Mutating a minibinder against the toxin HigB-2

The target was the toxin HigB-2 from Marinococcus.

Target sequence: MHREFIYTPTFDKRWERLKLSDTDLRELEQLLLEDPERGDTETGTGGIKKMRFAPSRSNQGKSGSYRVVYLNIPVTDRTICILIFTKSEQASLSKEEKNELKKLSIQLKQLYGQQ

Starting minibinder: NLKELKKKKKKLSKKFNSLAIQMRLLEILFKLVQRLIEKKKKKGDKDGGGDKEELEELKEQLKDFEKMYKKLSKEYYEVVDELEEVEEEEEEEQ

Folding the sequences together gives this model.
């Protein structure tokens, strides 16, 4: 049984811009296969999670680790990778932003939570 | 023929929902990055090359989001038009 990974265009664009490789992506996928609930839930977002990601090549002196925003849908074994950013790009979410993410998470569950 | 129209309608509806979700995500991210840019401008008292580079990277992200949104918006309205056509054909077949 496989877990299906779904990447938003925004995640793909940021991945490319950060110059992360396919090998780095396989590392992320392995972490999420081992524990899809590994990240911390962002309160008020309907279950959207954020996890730290430090690909193996980052120990070559590259500053900071990354943060991956994702939603896990256990009923269909799907993980939606929404966004990746650096630690320096991290910002706290406003109440309005959390509410919009909650609406997004509901829509994602409706779209990908059905077989 | 009705069977094929219903199958096409289901495929278009999934695409419609996916596009709407992606556009909503970009709207959220655009506002967030704008807020981050404004916050960094106000803290510009600590002028360093790193802060200027970081600010420009955020501005490039906004440009990327705008370009992506325009493309998705065009696709969204094309799918809306296709759904309307399929619904009209479906009514004619019934």
């Amino acid at each position: 049984m496989h877990r299906e990974f779904i990447y938003t265009p925004t995640f793909d664009k940021r991945w490319e811009r950060l110059k992360l490789s396919d090998t780095d992506l396989r590392e992320l996928e392995q972490l999420l296969l081992e524990d899809p609930e590994r990240g911390d839930t962002e309160t008020g977002t309907g279950g959207i999670k954020k996890m730290r990601f430090a690909p193996s090549r980052s120990n070559q002196g590259k500053s900071g680790s990354y943060r991956v925003v994702y939603l896990n849908i256990p009923v269909t074994d799907r993980t939606i990778c929404i966004l990746i950013f650096t630690k320096s790009e991290q910002a706290s979410l406003s109440k309005e932003e959390k509410n919009e993410l909650k609406k997004l998470s509901i829509q994602l569950k409706q779209l990908y939570g059905q077989q | 023929n009705l069977k094929e129209l219903k199958k096409k309608k289901k495929k278009l509806s999934k695409k419609f929902n996916s596009l709407a979700i992606q556009m909503r995500l970009l709207e959220i991210l655009f506002k967030l990055v704008q807020r981050l840019i404004e916050k960094k401008k106000k803290k510009g008292d600590k002028d360093g090359g790193g802060d200027k580079e970081e600010l420009e990277e955020l501005k490039e992200q906004l440009k990327d989001f705008e370009k992506m949104y325009k493309k998705l918006s065009k696709e969204y309205y094309e799918v809306v038009d296709e759904l309307e056509e399929v619904e009209e054909e479906e009514e004619e077949e019934q």

Every structure and outcome described here was predicted by a structural model, so the effects are likely but unverified.

The first trial, R24Y+E54D+E60D, scored below the starting design, which remained our template, the best design so far. The binder's R24 had formed a salt bridge with target E100 and rested against L104. Its E54 had hydrogen-bonded to target S88, while its E60 only grazed target R17. The variant could not be placed on the target with confidence. Losing the salt bridge was a plausible cost, but the three mutations could not be separated.

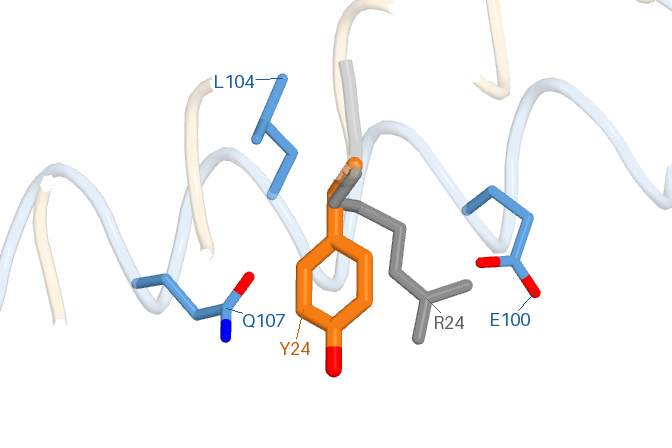
R24Y, laid onto the earlier design's pose near target E100, L104 and Q107, with the old side chain gray, the new one orange and target residues blue. These views use one predicted model apiece and draw its polar contacts as dashes; the text follows the consensus of the predictions, so the two can differ.

In the second trial, D64N lowered the predicted affinity. The binder's D64, on helix 2, had lain against target K13 and paired with R17. Asparagine is nearly the same shape but neutral, and it left no reliable pose, which suggested that the negative charge mattered.

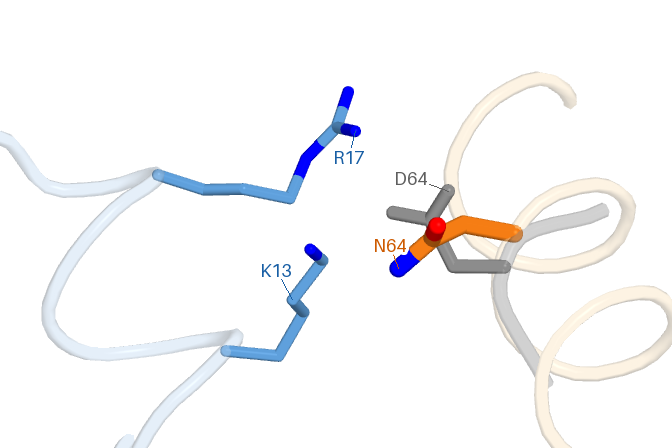
D64N beside target K13 and R17.

The third trial, L25W, scored below the template. On binder helix 1, L25 had nestled among target T8, I82 and L104. The model could not settle on a binding mode with tryptophan, probably because the double ring was too large for a space that suited leucine.

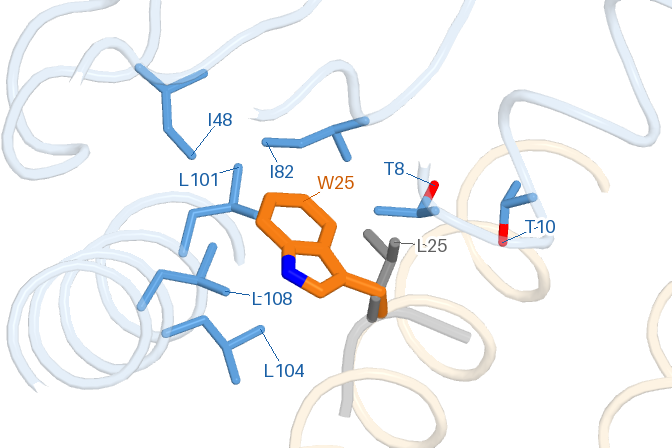
L25W among target residues including T8, I82 and L104.

With Q61R, the fourth trial, predicted affinity was lower. The binder's Q61 had leaned on target R14, so an arginine here may have set two positive charges side by side. The variant's placement was too uncertain to check that.

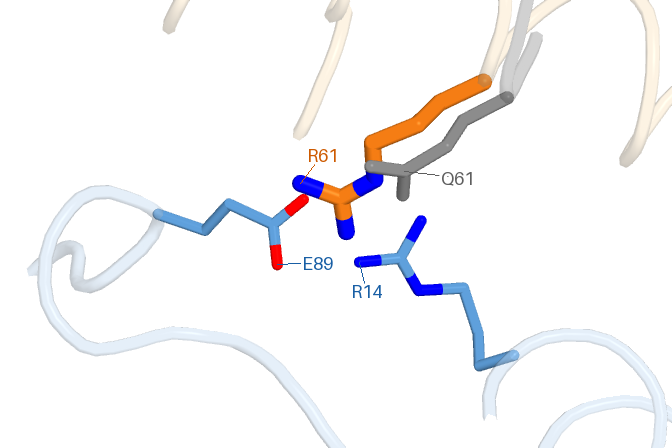
Q61R near target R14 and E89.

The fifth trial, Q61N, also scored below the template, again without a dependable pose. Asparagine is neutral, so repulsion could not explain both results. Glutamine perhaps offered a suitable reach toward target R14 without bringing a positive charge.

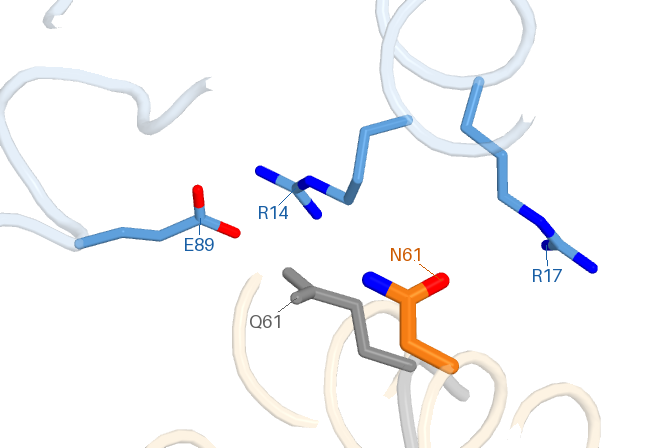
Q61N near target R14, R17 and E89.

In the sixth trial, L36F gave a lower predicted affinity. The binder's L36 had rested against target E89. A rigid aromatic ring may have fitted that polar surface less easily, although no trustworthy complex emerged to show it.

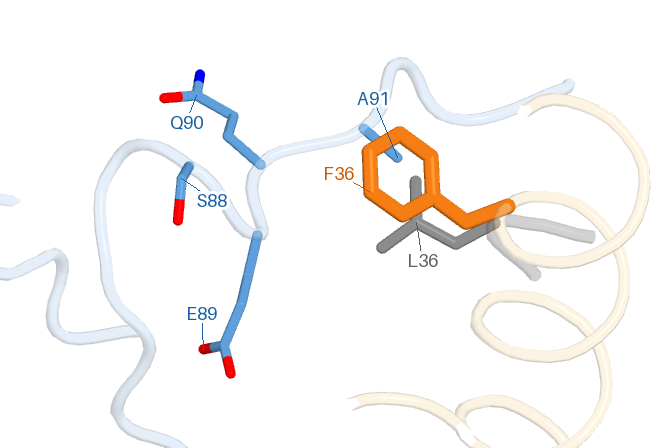
L36F beside target S88, E89, Q90 and A91.

I21L, the seventh trial, scored below the template. The binder's I21 had fitted against L104, Q107, L108 and L111, a largely hydrophobic face of a target helix. Leucine has the same size but branches farther from the backbone, and with it the pose became uncertain. Shape apparently counted here as well as hydrophobicity.

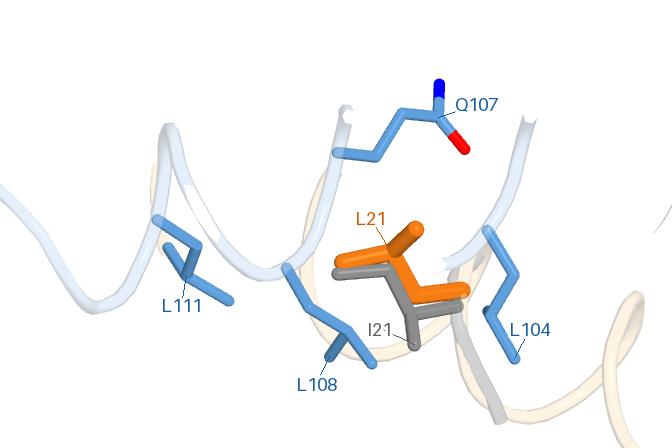
I21L against target L104, Q107, L108 and L111.

The eighth trial combined L32Q+R35A+E60L, and predicted affinity fell. The binder's L32 had touched target L93 and E97, while its R35 had formed a salt bridge with E97 and a hydrogen bond to the backbone of target S92. Its E60 had been marginal. Making a hydrophobic contact polar and removing a charged partner could each have hurt, but with no clear pose the cause stayed open.

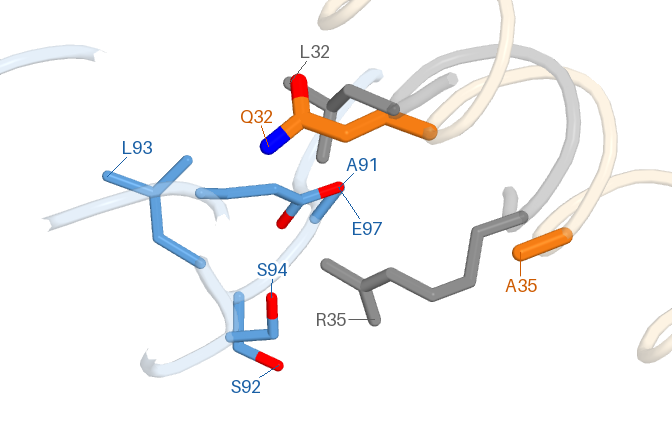
L32Q+R35A near target S92, L93 and E97.

In the ninth trial, D64Y scored below the template. Like asparagine, tyrosine gave up the charge that paired with target R17, and it too yielded no convincing placement. Two very different neutral replacements thus pointed toward the value of that salt bridge.

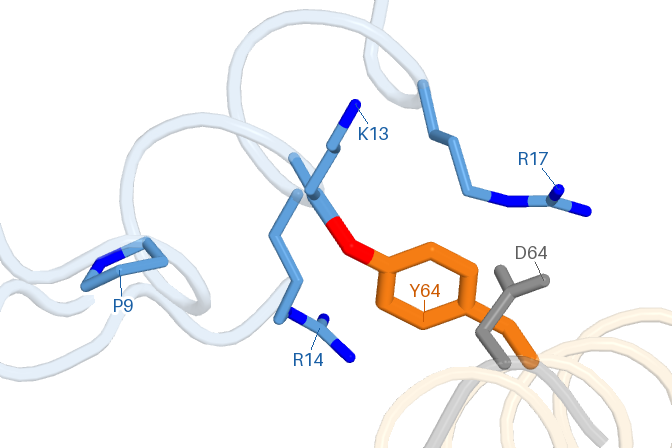
D64Y near target P9, K13, R14 and R17.

The tenth trial, N17Q, scored above the template. On binder helix 1, N17 had scarcely reached target L111, whereas glutamine settled against it. The extra methylene probably closed the gap while preserving the amide chemistry. N17Q was carried forward in the new template.

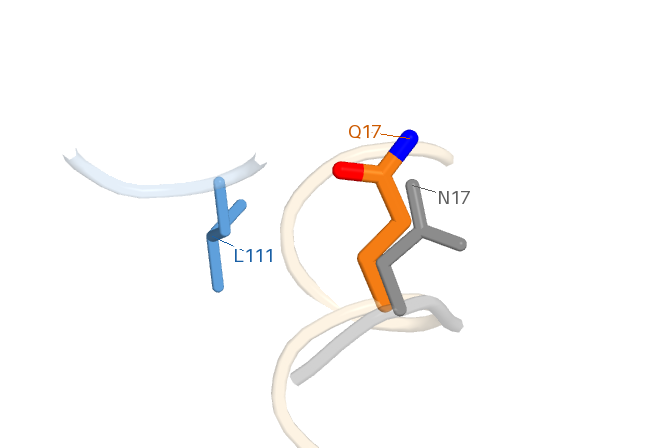
N17Q beside target L111.

In the eleventh trial, L32I raised the predicted affinity and was kept. Both side chains lay against target E97, and elsewhere the binder's R24 lost a contact with target K103. These contacts did not explain the gain.

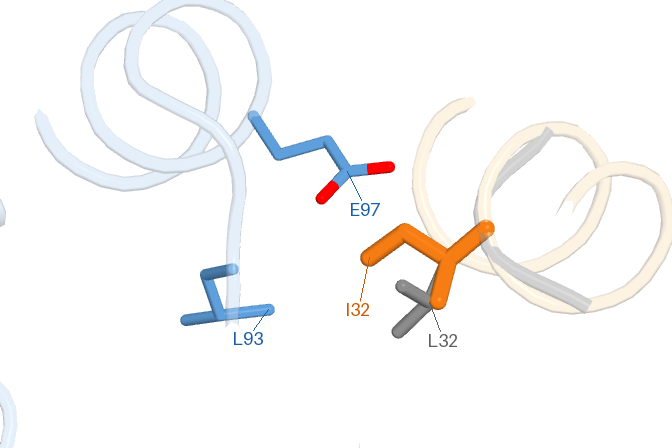
L32I near target L93 and E97.

With E57N, the twelfth trial, predicted affinity was higher. In the template, the binder's E57 had formed a salt bridge with target R14 but also sat close to the negative target E89. Asparagine made no lasting contact, while binder I21 gained packing against target L104, and binder E60 against target R17. Relief from repulsion may have outweighed the lost bridge, and E57N joined the template.

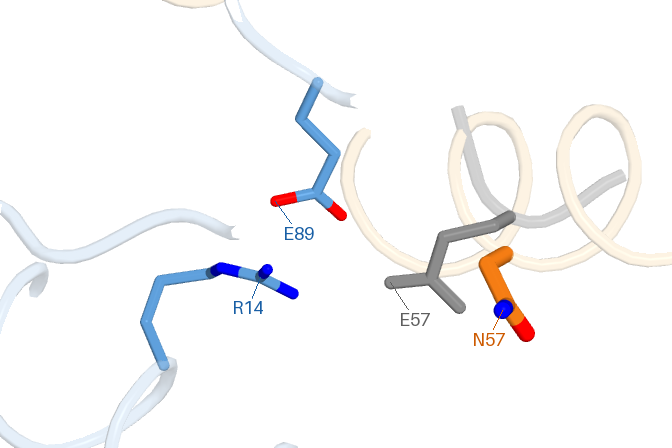
E57N near target R14 and E89.

The thirteenth trial, Q22D, scored about level with the template and was not kept. Aspartate lay against target P9 just as glutamine had, suggesting that this contact tolerated a shorter, charged side chain. The binder's R24 also ceased to sit near the like charge of target K103, with no evident net benefit.

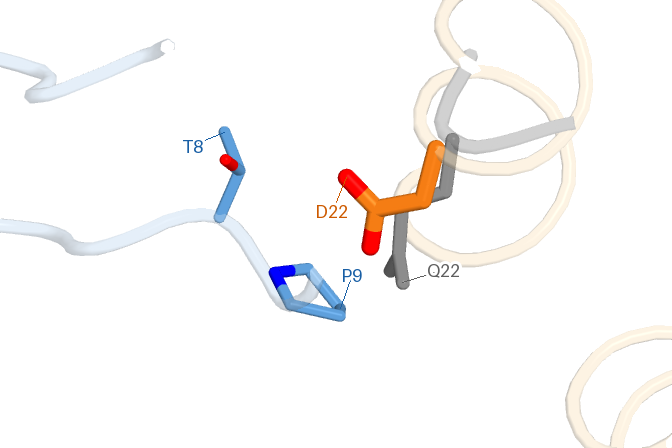
Q22D beside target T8 and P9.

The fourteenth trial, I21V+I28T+L58V, scored far below the template. The binder's V21 retained target Q107, L108 and L111 but lost L104. Its I28 had touched target E100 and L101, whereas T28 touched L101 and L104, and position 58 went from brushing target E89 to brushing T10. The whole binder shifted. Its S18 met target L111 and its L29 met target T8 and I82, but its Q22, L25 and E60 lost their packing on target P9, I82 and R17, respectively. Shrinking three side chains together probably left the interface underfilled, though no single mutation could be blamed.

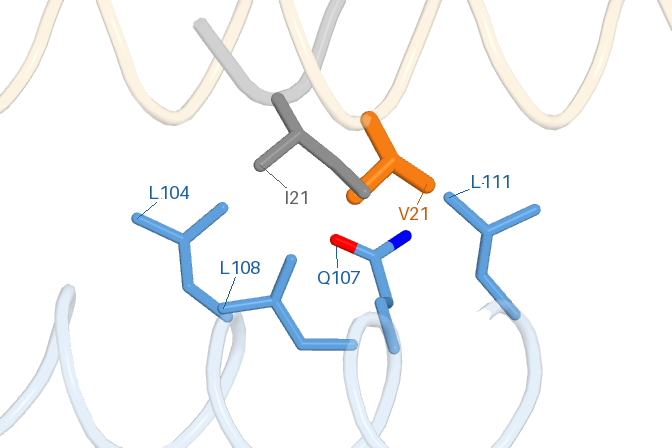
I21V against target L104, Q107, L108 and L111.

In the fifteenth trial, K14T left the predicted affinity essentially unchanged. Threonine rested on target L111, which the binder's K14 had only skimmed. A closer contact at this edge was apparently not enough, and the template stayed as it was.

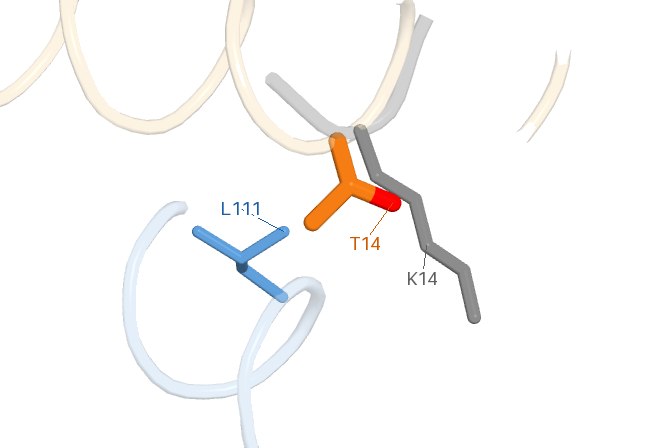
K14T beside target L111.

The sixteenth trial, K14R+R35K+E60I, scored above the template. The binder's new R14 lay against target L111 and hydrogen-bonded to its backbone, despite approaching the positive target R78. Its K35 kept the salt bridge with target E97 but lost arginine's hydrogen bond to the S92 backbone. Its I60 hardly reached target R17, giving up the packing and salt bridge that E60 had made in the template. Elsewhere, binder L36 gained contact with target E89, and binder K40 hydrogen-bonded to the backbone of target S88. The new contacts may have outweighed the losses, but the credit belonged to the set, and all three mutations were carried forward.

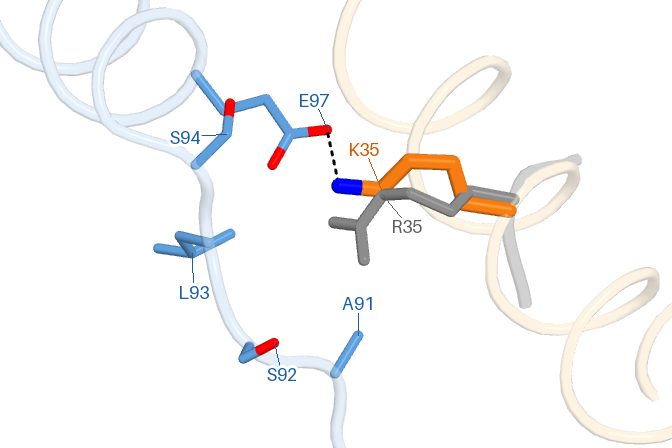
R35K near target S92, L93 and E97.

I28L, the seventeenth trial, scored on a par with the template and was not adopted. Leucine kept the contacts with target E100 and L101 and added E97. However, binder I21 and R24 both lost their packing on target L104, and binder L25 lost target T8, so the local gain may have been offset nearby.

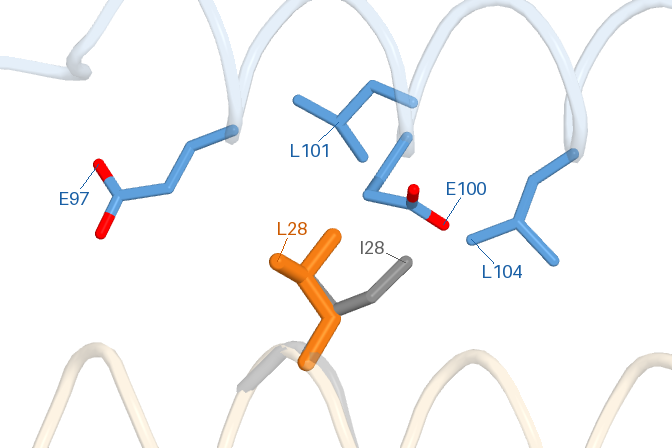
I28L among target E97, E100, L101 and L104.

The best design overall came from the sixteenth trial. It carried K14R+N17Q+L32I+R35K+E57N+E60I, scored far above the starting design and had a confidently predicted interface.

Final minibinder: NLKELKKKKKKLSRKFQSLAIQMRLLEILFKIVQKLIEKKKKKGDKDGGGDKEELENLKIQLKDFEKMYKKLSKEYYEVVDELEEVEEEEEEEQ

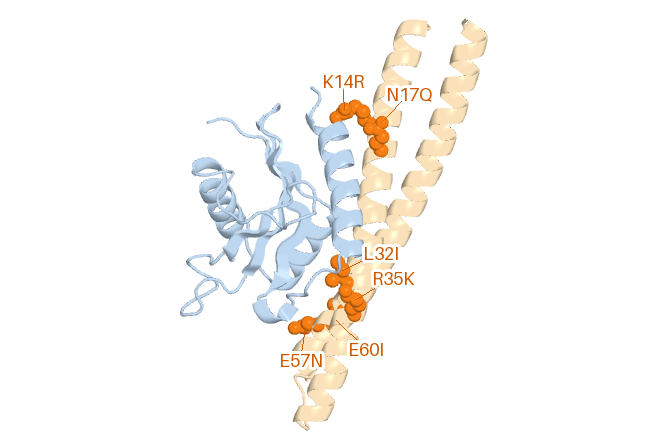
The final complex, with the target pale blue, the binder pale orange and side chains that differ from the start as orange spheres.

So what did this target want from a binder? The predictions favored a closely fitted aliphatic strip on binder helix 1: I21 against the target helix from L104 to L111, L25 among target T8, I82 and L104, and isoleucine or leucine at position 28 over target L101. Farther along, they favored I32 beside target E97 and L36 beside target E89. The binder's L29, F65 and M68 gathered around target T10, but were never varied.

Around that strip, the predictions favored complementary charges, with binder R24 facing target E100, a positive residue at 35 facing target E97, and D64 facing target R17, the only one of these pairs probed by single mutations. Neutral amides suited binder positions 17, 57 and 61: glutamine to reach target L111, asparagine near the opposite charges of target R14 and E89, and glutamine against that same pair. Binder R14 and K40 added hydrogen bonds to the target backbone, though their separate worth was untested. The changes to avoid, by these predictions, were aromatic bulk at binder positions 25 and 36, altered branching at 21, arginine or a shorter amide at 61, loss of the charge at 64, and trimming several hydrophobic side chains at once.